The starting design is a 77-residue minibinder against the chemotaxis protein CheC from Eubacteriales.

Target: MKDERELPGGPAAETLLEMGNIGTGSSMASLSHIIGEKVCYAPPVMKTVDYDGLAEWIGYAEENVAAVLIPFTGDINGMLLQIYKEEMTDVILRKLLNTEQVSGEMDGQMLDLLKETANIMASSYLTGLSACVGLRITLSDSAVSMDMTGAIITALIGTAAGTFPGGICIGNNFSTAEAEQKSCMLMVLREDSISEIMKAVEVSG

Starting binder: MKKSEINELLRELRQFIQAVQELGRKYETGRKLTAEEMEEFQEEHARFLAKNGLGGYRLRFEYDEENDDMYVDYVED

The binder's first helix lies along target L96, L113, E116 and I120. A loop reaches target E18 and G134, the second helix covers target G128 and A131, and the second strand pairs with target V39 and Y41. All structures and binding outcomes here are computed, not measured. Each variant is built on and compared with the best design so far, and only improvements carry forward.

## Variant 1

Does L33A+Y74L make a better binder? Yes, the prediction says it does. Loop residue 33 trades contact with target A131 for contact and a backbone hydrogen bond with C132, perhaps because alanine lets the loop settle closer. On the second strand, L74 only grazes target S32 and H33, whereas tyrosine rested against H33. Both substitutions carry forward, though neither can be credited alone.

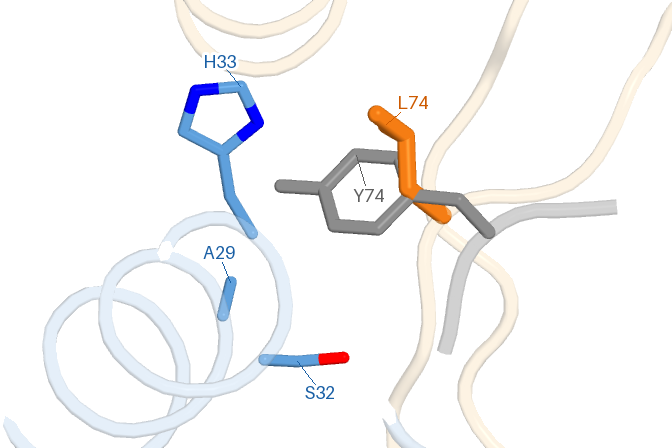
Y74L near target A29, S32 and H33, with the old side chain gray, the new one orange and target residues blue. Throughout, dashed lines are the polar contacts of just the one model drawn; some don't hold up in repeat predictions, and the text doesn't count them.

## Variant 2

Suppose K32R+A33L were introduced: what would happen to binding? It would probably weaken. Arginine keeps the salt bridge to target E18 but loses V201 and S204. Restoring leucine gives up the backbone hydrogen bond to target C132, and binder R31 loses its bond to G134, suggesting a less snug loop.

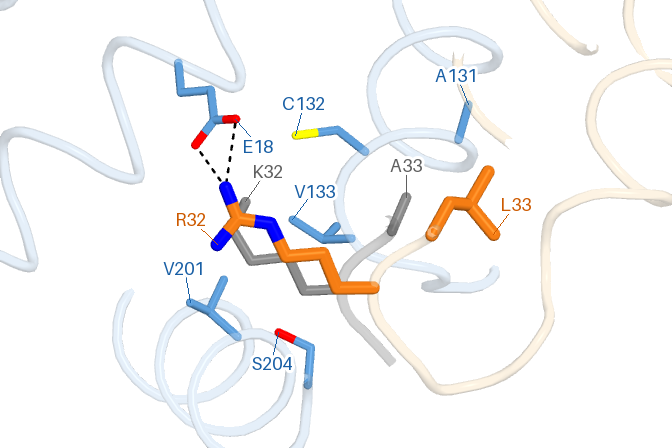
K32R and A33L with target E18, A131, C132, V201 and S204.

## Variant 3

If the binder acquires D69Y+Y71I, which way does binding move? Downward, most likely. On the second strand, Y69 touches target C40 just as aspartate did, while I71 keeps K38 but loses C40. Binder D68 also leaves target P43. Isoleucine may cover this strand less well than a ring.

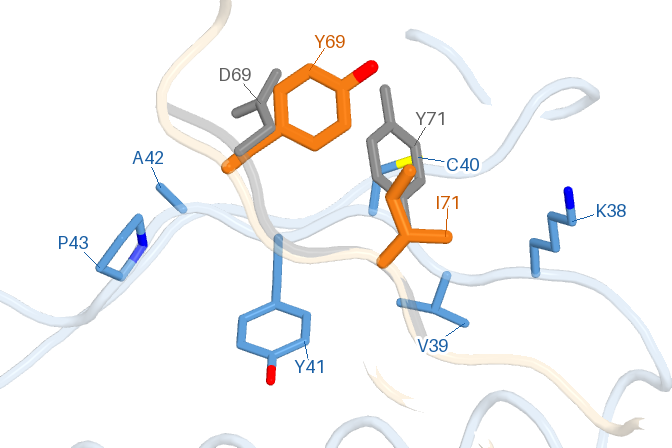
Y71I and D69Y beside target K38, C40 and P43.

## Variant 4

Would dropping F41Y+H45N+L49I from the panel mean missing a better binder? No, predicted binding declines. In the second helix, Y41 adds hydrogen bonds to target S26 and the G128 backbone, and I49 adds a backbone bond to H33, while N45 nearly loses S26. Burying a hydroxyl may cost more than its bonds repay, but the contacts do not settle the cause.

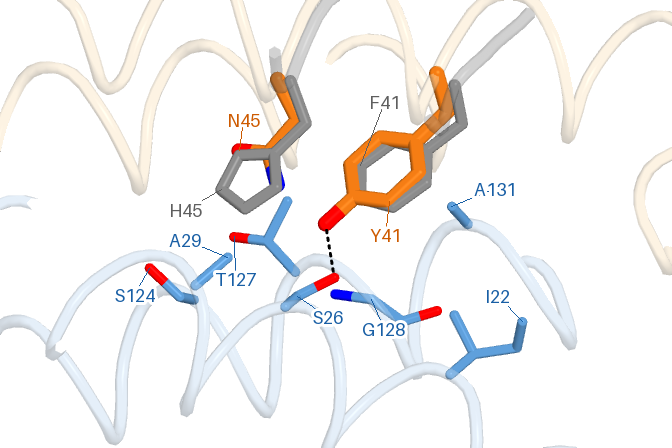
F41Y and H45N among target S26, T127, G128 and A131.

## Variant 5

Does K32F+L49A+M70I+Y71F cost anything in binding? Yes, a great deal in the model, which finds no reliable complex. Phenylalanine cannot replace K32's salt bridge to target E18, and alanine offers little of L49's bulk against target A29, S30 and H33. Binder positions 70 and 71 previously met target Y41, K38 and C40. No single substitution can be blamed.

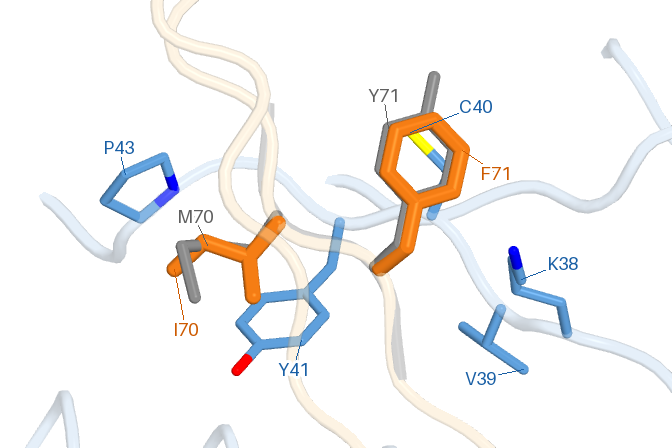
M70I and Y71F beside target K38, C40 and Y41.

## Variant 6

Does A33Y+M38Y+E62Q improve the binder? No, it is predicted to be far worse, with no dependable binding arrangement. Binder A33 and M38 both sat against target C132, so two tyrosines may overcrowd that spot. E62, on the first strand, had only brushed target K38.

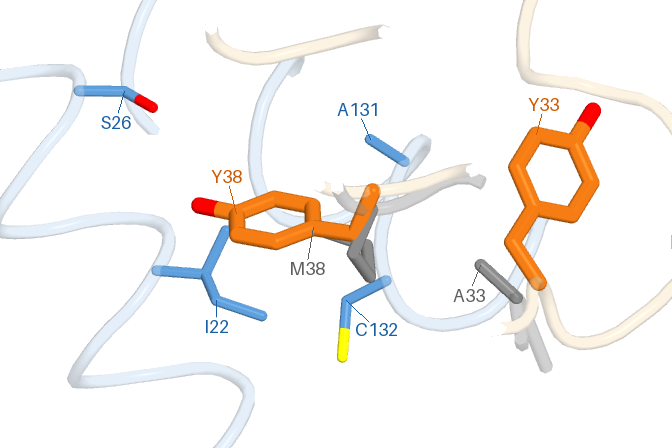
M38Y and A33Y near target I22, A131 and C132.

## Variant 7

What would happen to binding with E28Y+K32R+D68G+Y71F? It would probably weaken. Y28 adds target L135 to its R136 contact, and F71 keeps K38 and C40. However, R32 retains only the bridge to target E18, binder R31 loses its backbone bond to G134, and G68 nearly leaves P43. Loosened loop contacts may outweigh the gain.

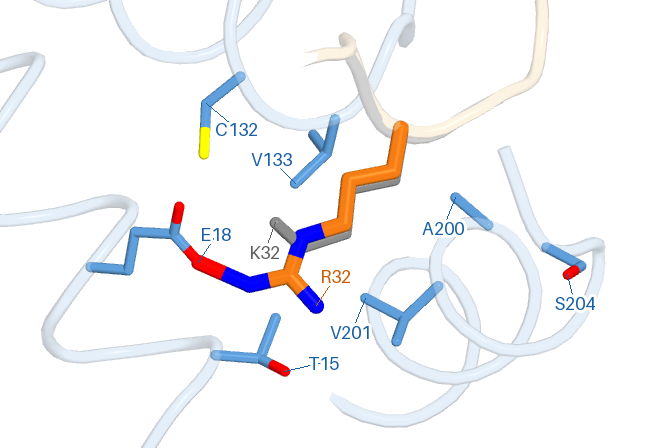
K32R with target E18, V201 and S204.

## Variant 8

With Q21E+E28Y+F41L, which direction does binding take? Sharply downward, most likely, as the binder cannot be placed with confidence. Binder Q21 had hydrogen-bonded to target S123, E28 had touched R136, and F41 had covered T127, G128 and A131. Burying a charge or removing that flat ring could each hurt, but their effects are not separated.

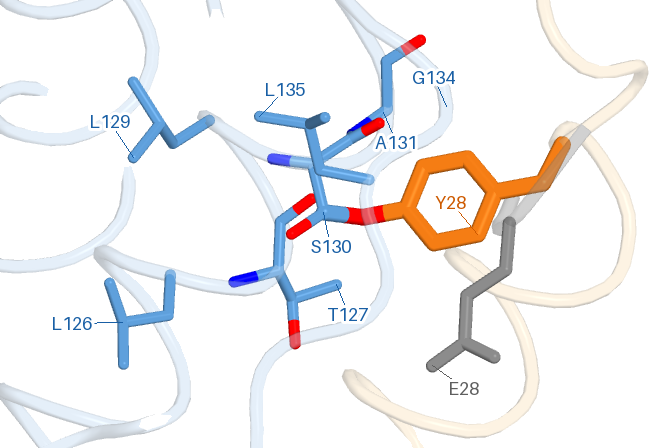
E28Y near target S130, A131, G134 and L135.

## Variant 9

Would skipping L9I+Y27F+Y71W mean overlooking a better binder? No, modelled binding falls. In the first helix, I9 adds target L97 and F27 keeps A131, while on the strand W71 adds V39. Yet binder I17, L23 and D68 lose target E116, T127 and P43, respectively. The local gains may come at the expense of overall fit.

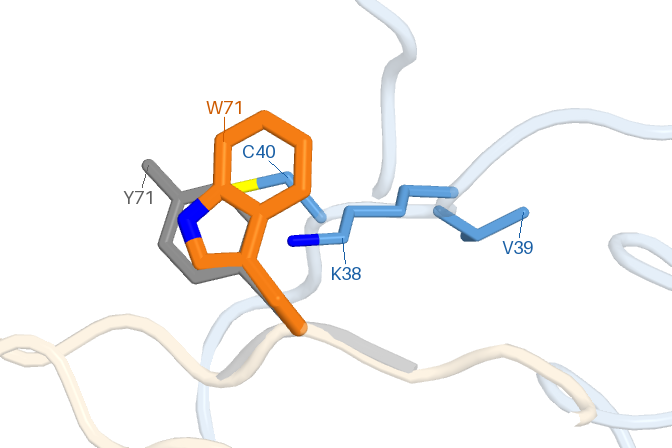
Y71W beside target K38, V39 and C40.

## Variant 10

Is there a binding penalty for M1Q+I6F+K32R? Yes, a large one is predicted, and no trustworthy complex emerges. Binder M1 and I6 had both rested on target L97, with I6 also meeting Q109 and L113. A polar glutamine and a bulky ring may suit that largely nonpolar patch poorly. Arginine preserves the charge facing target E18, but its part is unclear.

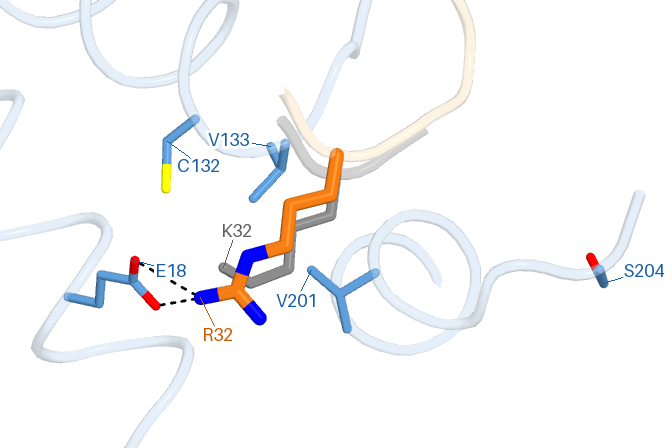
K32R near target E18, V133, V201 and S204.

## Variant 11

Does N7F+R14Y make a better binder? No, a worse one by prediction. The first helix loses N7's hydrogen bond to target Q109 and R14's salt bridge to E116, and neither ring finds a lasting partner. Binder K3 and I6 shed contacts too. This edge of the helix seems to need polar side chains.

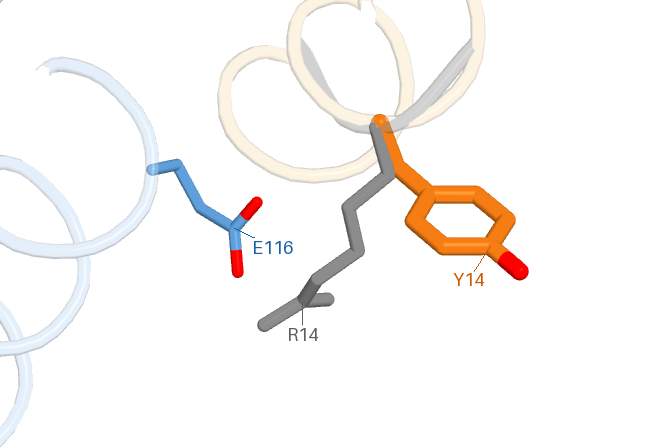
R14Y beside target E116.

## Variant 12

Suppose the binder carried L13W+K32M: how would binding respond? It would probably weaken. W13 adds target I34 and T117 to leucine's contacts, but binder K3 and N7 lose Q109, perhaps because the larger ring displaces the helix. M32 touches target T15, V201 and S204 but, lacking charge, forfeits the E18 salt bridge.

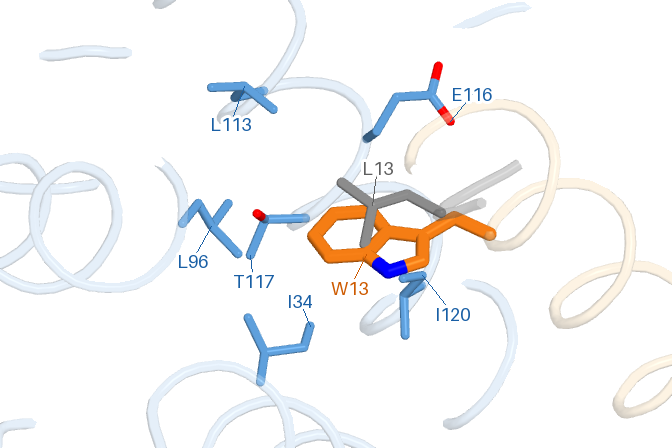
L13W among target I34, L96, E116, T117 and I120.

## Variant 13

If the binder acquires K32R+L59S+F61I, where does binding go? Upward, most likely. R32 holds target E18 and V201, though not S204. On the first strand, S59 eases off target A29 and I61 keeps G25. Binder R60 no longer sits near the like-charged target K38, and M70 gains P43. Smaller side chains may let the strands seat better. All three substitutions carry forward, and K32R's mixed history gives it no individual credit.

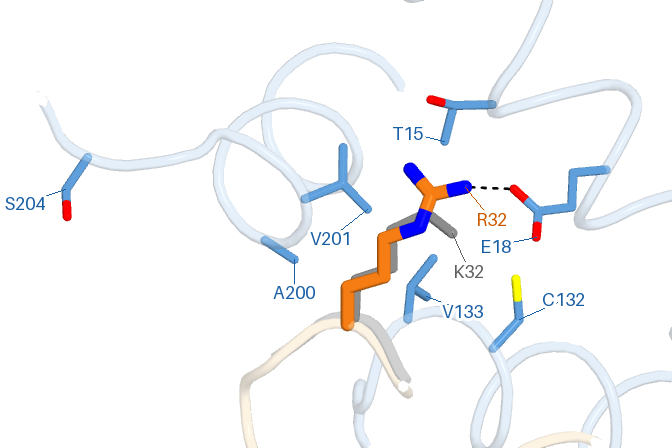
K32R among target E18, C132, V201 and S204.

## Variant 14

Would leaving out R31E+R32Y+V72W mean missing a better binder? No, predicted binding drops steeply, and the binder shifts position. E31 only skims the target, as arginine did, and Y32 loses the E18 salt bridge. Valine 72 had nestled against target M28, A29 and S32 and paired with the V39 backbone. Tryptophan holds none of these, probably being too large.

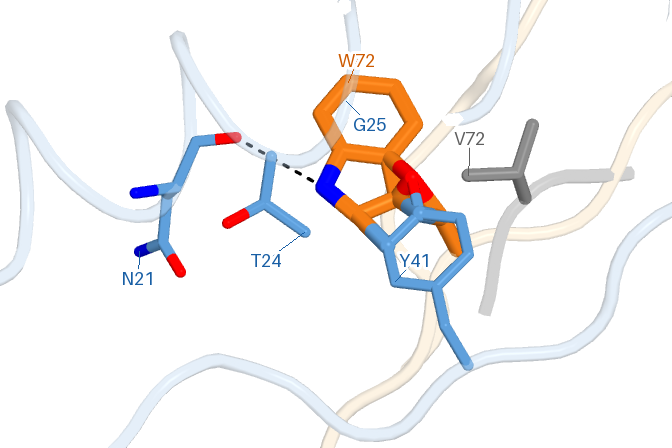
V72W, with the old binder laid onto the new pose, near target N21, T24, G25 and Y41.

## Variant 15

Does K3S+E28D+L54G+L74I cost any binding? Yes, the computed loss is large. S3 still bonds to target Q109, and D28 still meets R136. But loop residue G54 loses target G36, and I74 keeps S32 while losing H33, G36 and E37. Binder T29 and A33 also lose backbone bonds to target G134 and C132. The two leucines may help steady the whole interface.

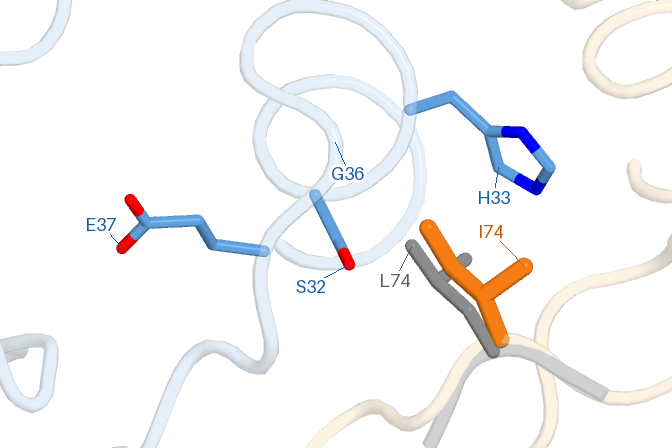
L74I beside target S32, H33, G36 and E37.

## Variant 16

Is the binder better with I17V+E28M+R32Y+L74I? No, it is expected to be worse. The shorter V17 loses target E116, and I74 loses H33 and G36. M28 adds target L135, and Y32 adds C132 and V133 but reduces the E18 salt bridge to a hydrogen bond. The extra nonpolar contact apparently does not compensate.

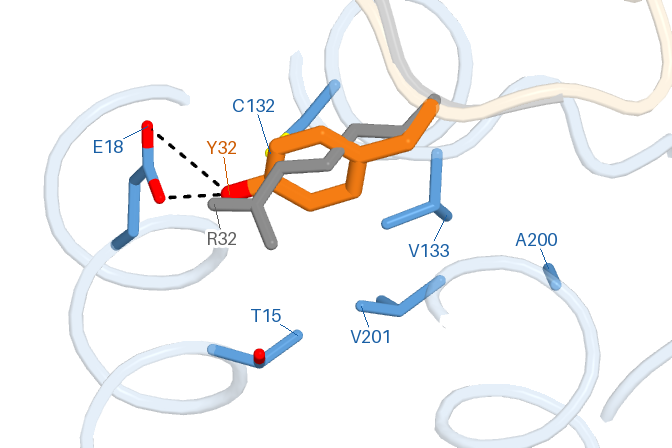
R32Y among target E18, C132, V133 and V201.

## Variant 17

What would V20I+F48I+Y57R+Y71F do to binding? It would likely improve greatly. In the first helix, I20 keeps target S123 and gains a backbone hydrogen bond with T127. F71 adds target K38 to C40, while position 48 has no lasting target contact before or after. R57 bonds to the target G36 backbone, whereas tyrosine merely brushed H33, and binder L54 gains I35 and a backbone bond with H33. A better anchored loop may explain the gain, though no substitution is isolated. All four are kept.

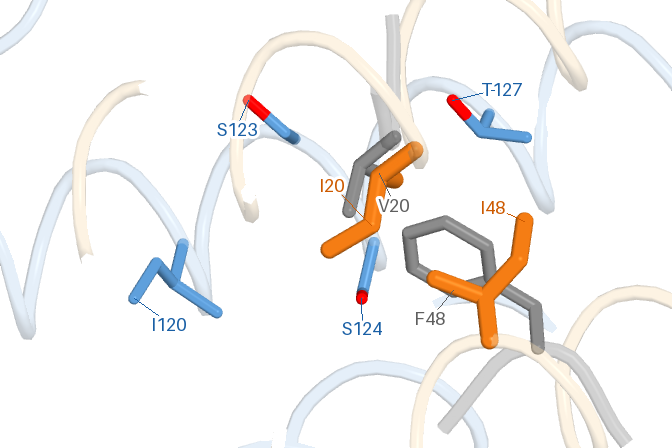
V20I and F48I, with target I120, S123, S124 and T127.

## What the target wants

Variant 17 is the best design overall, predicted to bind far better than the start through a confidently modelled interface.

Final binder: MKKSEINELLRELRQFIQAIQELGRKYETGRRATAEEMEEFQEEHARILAKNGLGGRRSRIEYDEENDDMFVDLVED

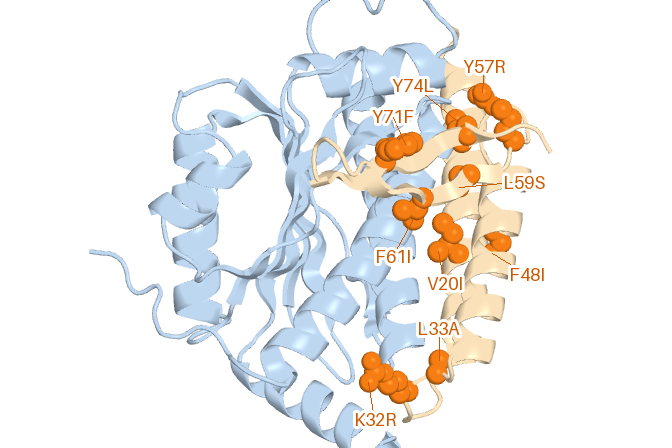
The final complex, with the target pale blue, the binder pale orange and side chains that differ from the start as orange spheres.

The predictions favor aliphatic side chains at binder positions 6, 9, 10, 13 and 17, along target L96, L97, L113 and I120. Beside them, binder R14 pairs with target E116, and Q21 with S123. The loop does best with a positive charge at 32 for target E18 and a small residue at 33, allowing backbone bonds near target A131 to G134. Binder M38 and F41 cover target I22, G128 and A131.

Around target A29 to G36, the favored binder has leucines at 49, 54 and 74, arginine at 57 and compact residues at 59 and 61. Its M70 and V72 pair with the target strand, with phenylalanine between them.

The predictions argue against bulky rings at binder positions 13, 33, 38 and 72, removing the charge at 14 or 32, and isoleucine at 74. Because substitutions always came in groups, these preferences are inferences, and extra contacts at one position often accompany weaker predicted binding overall.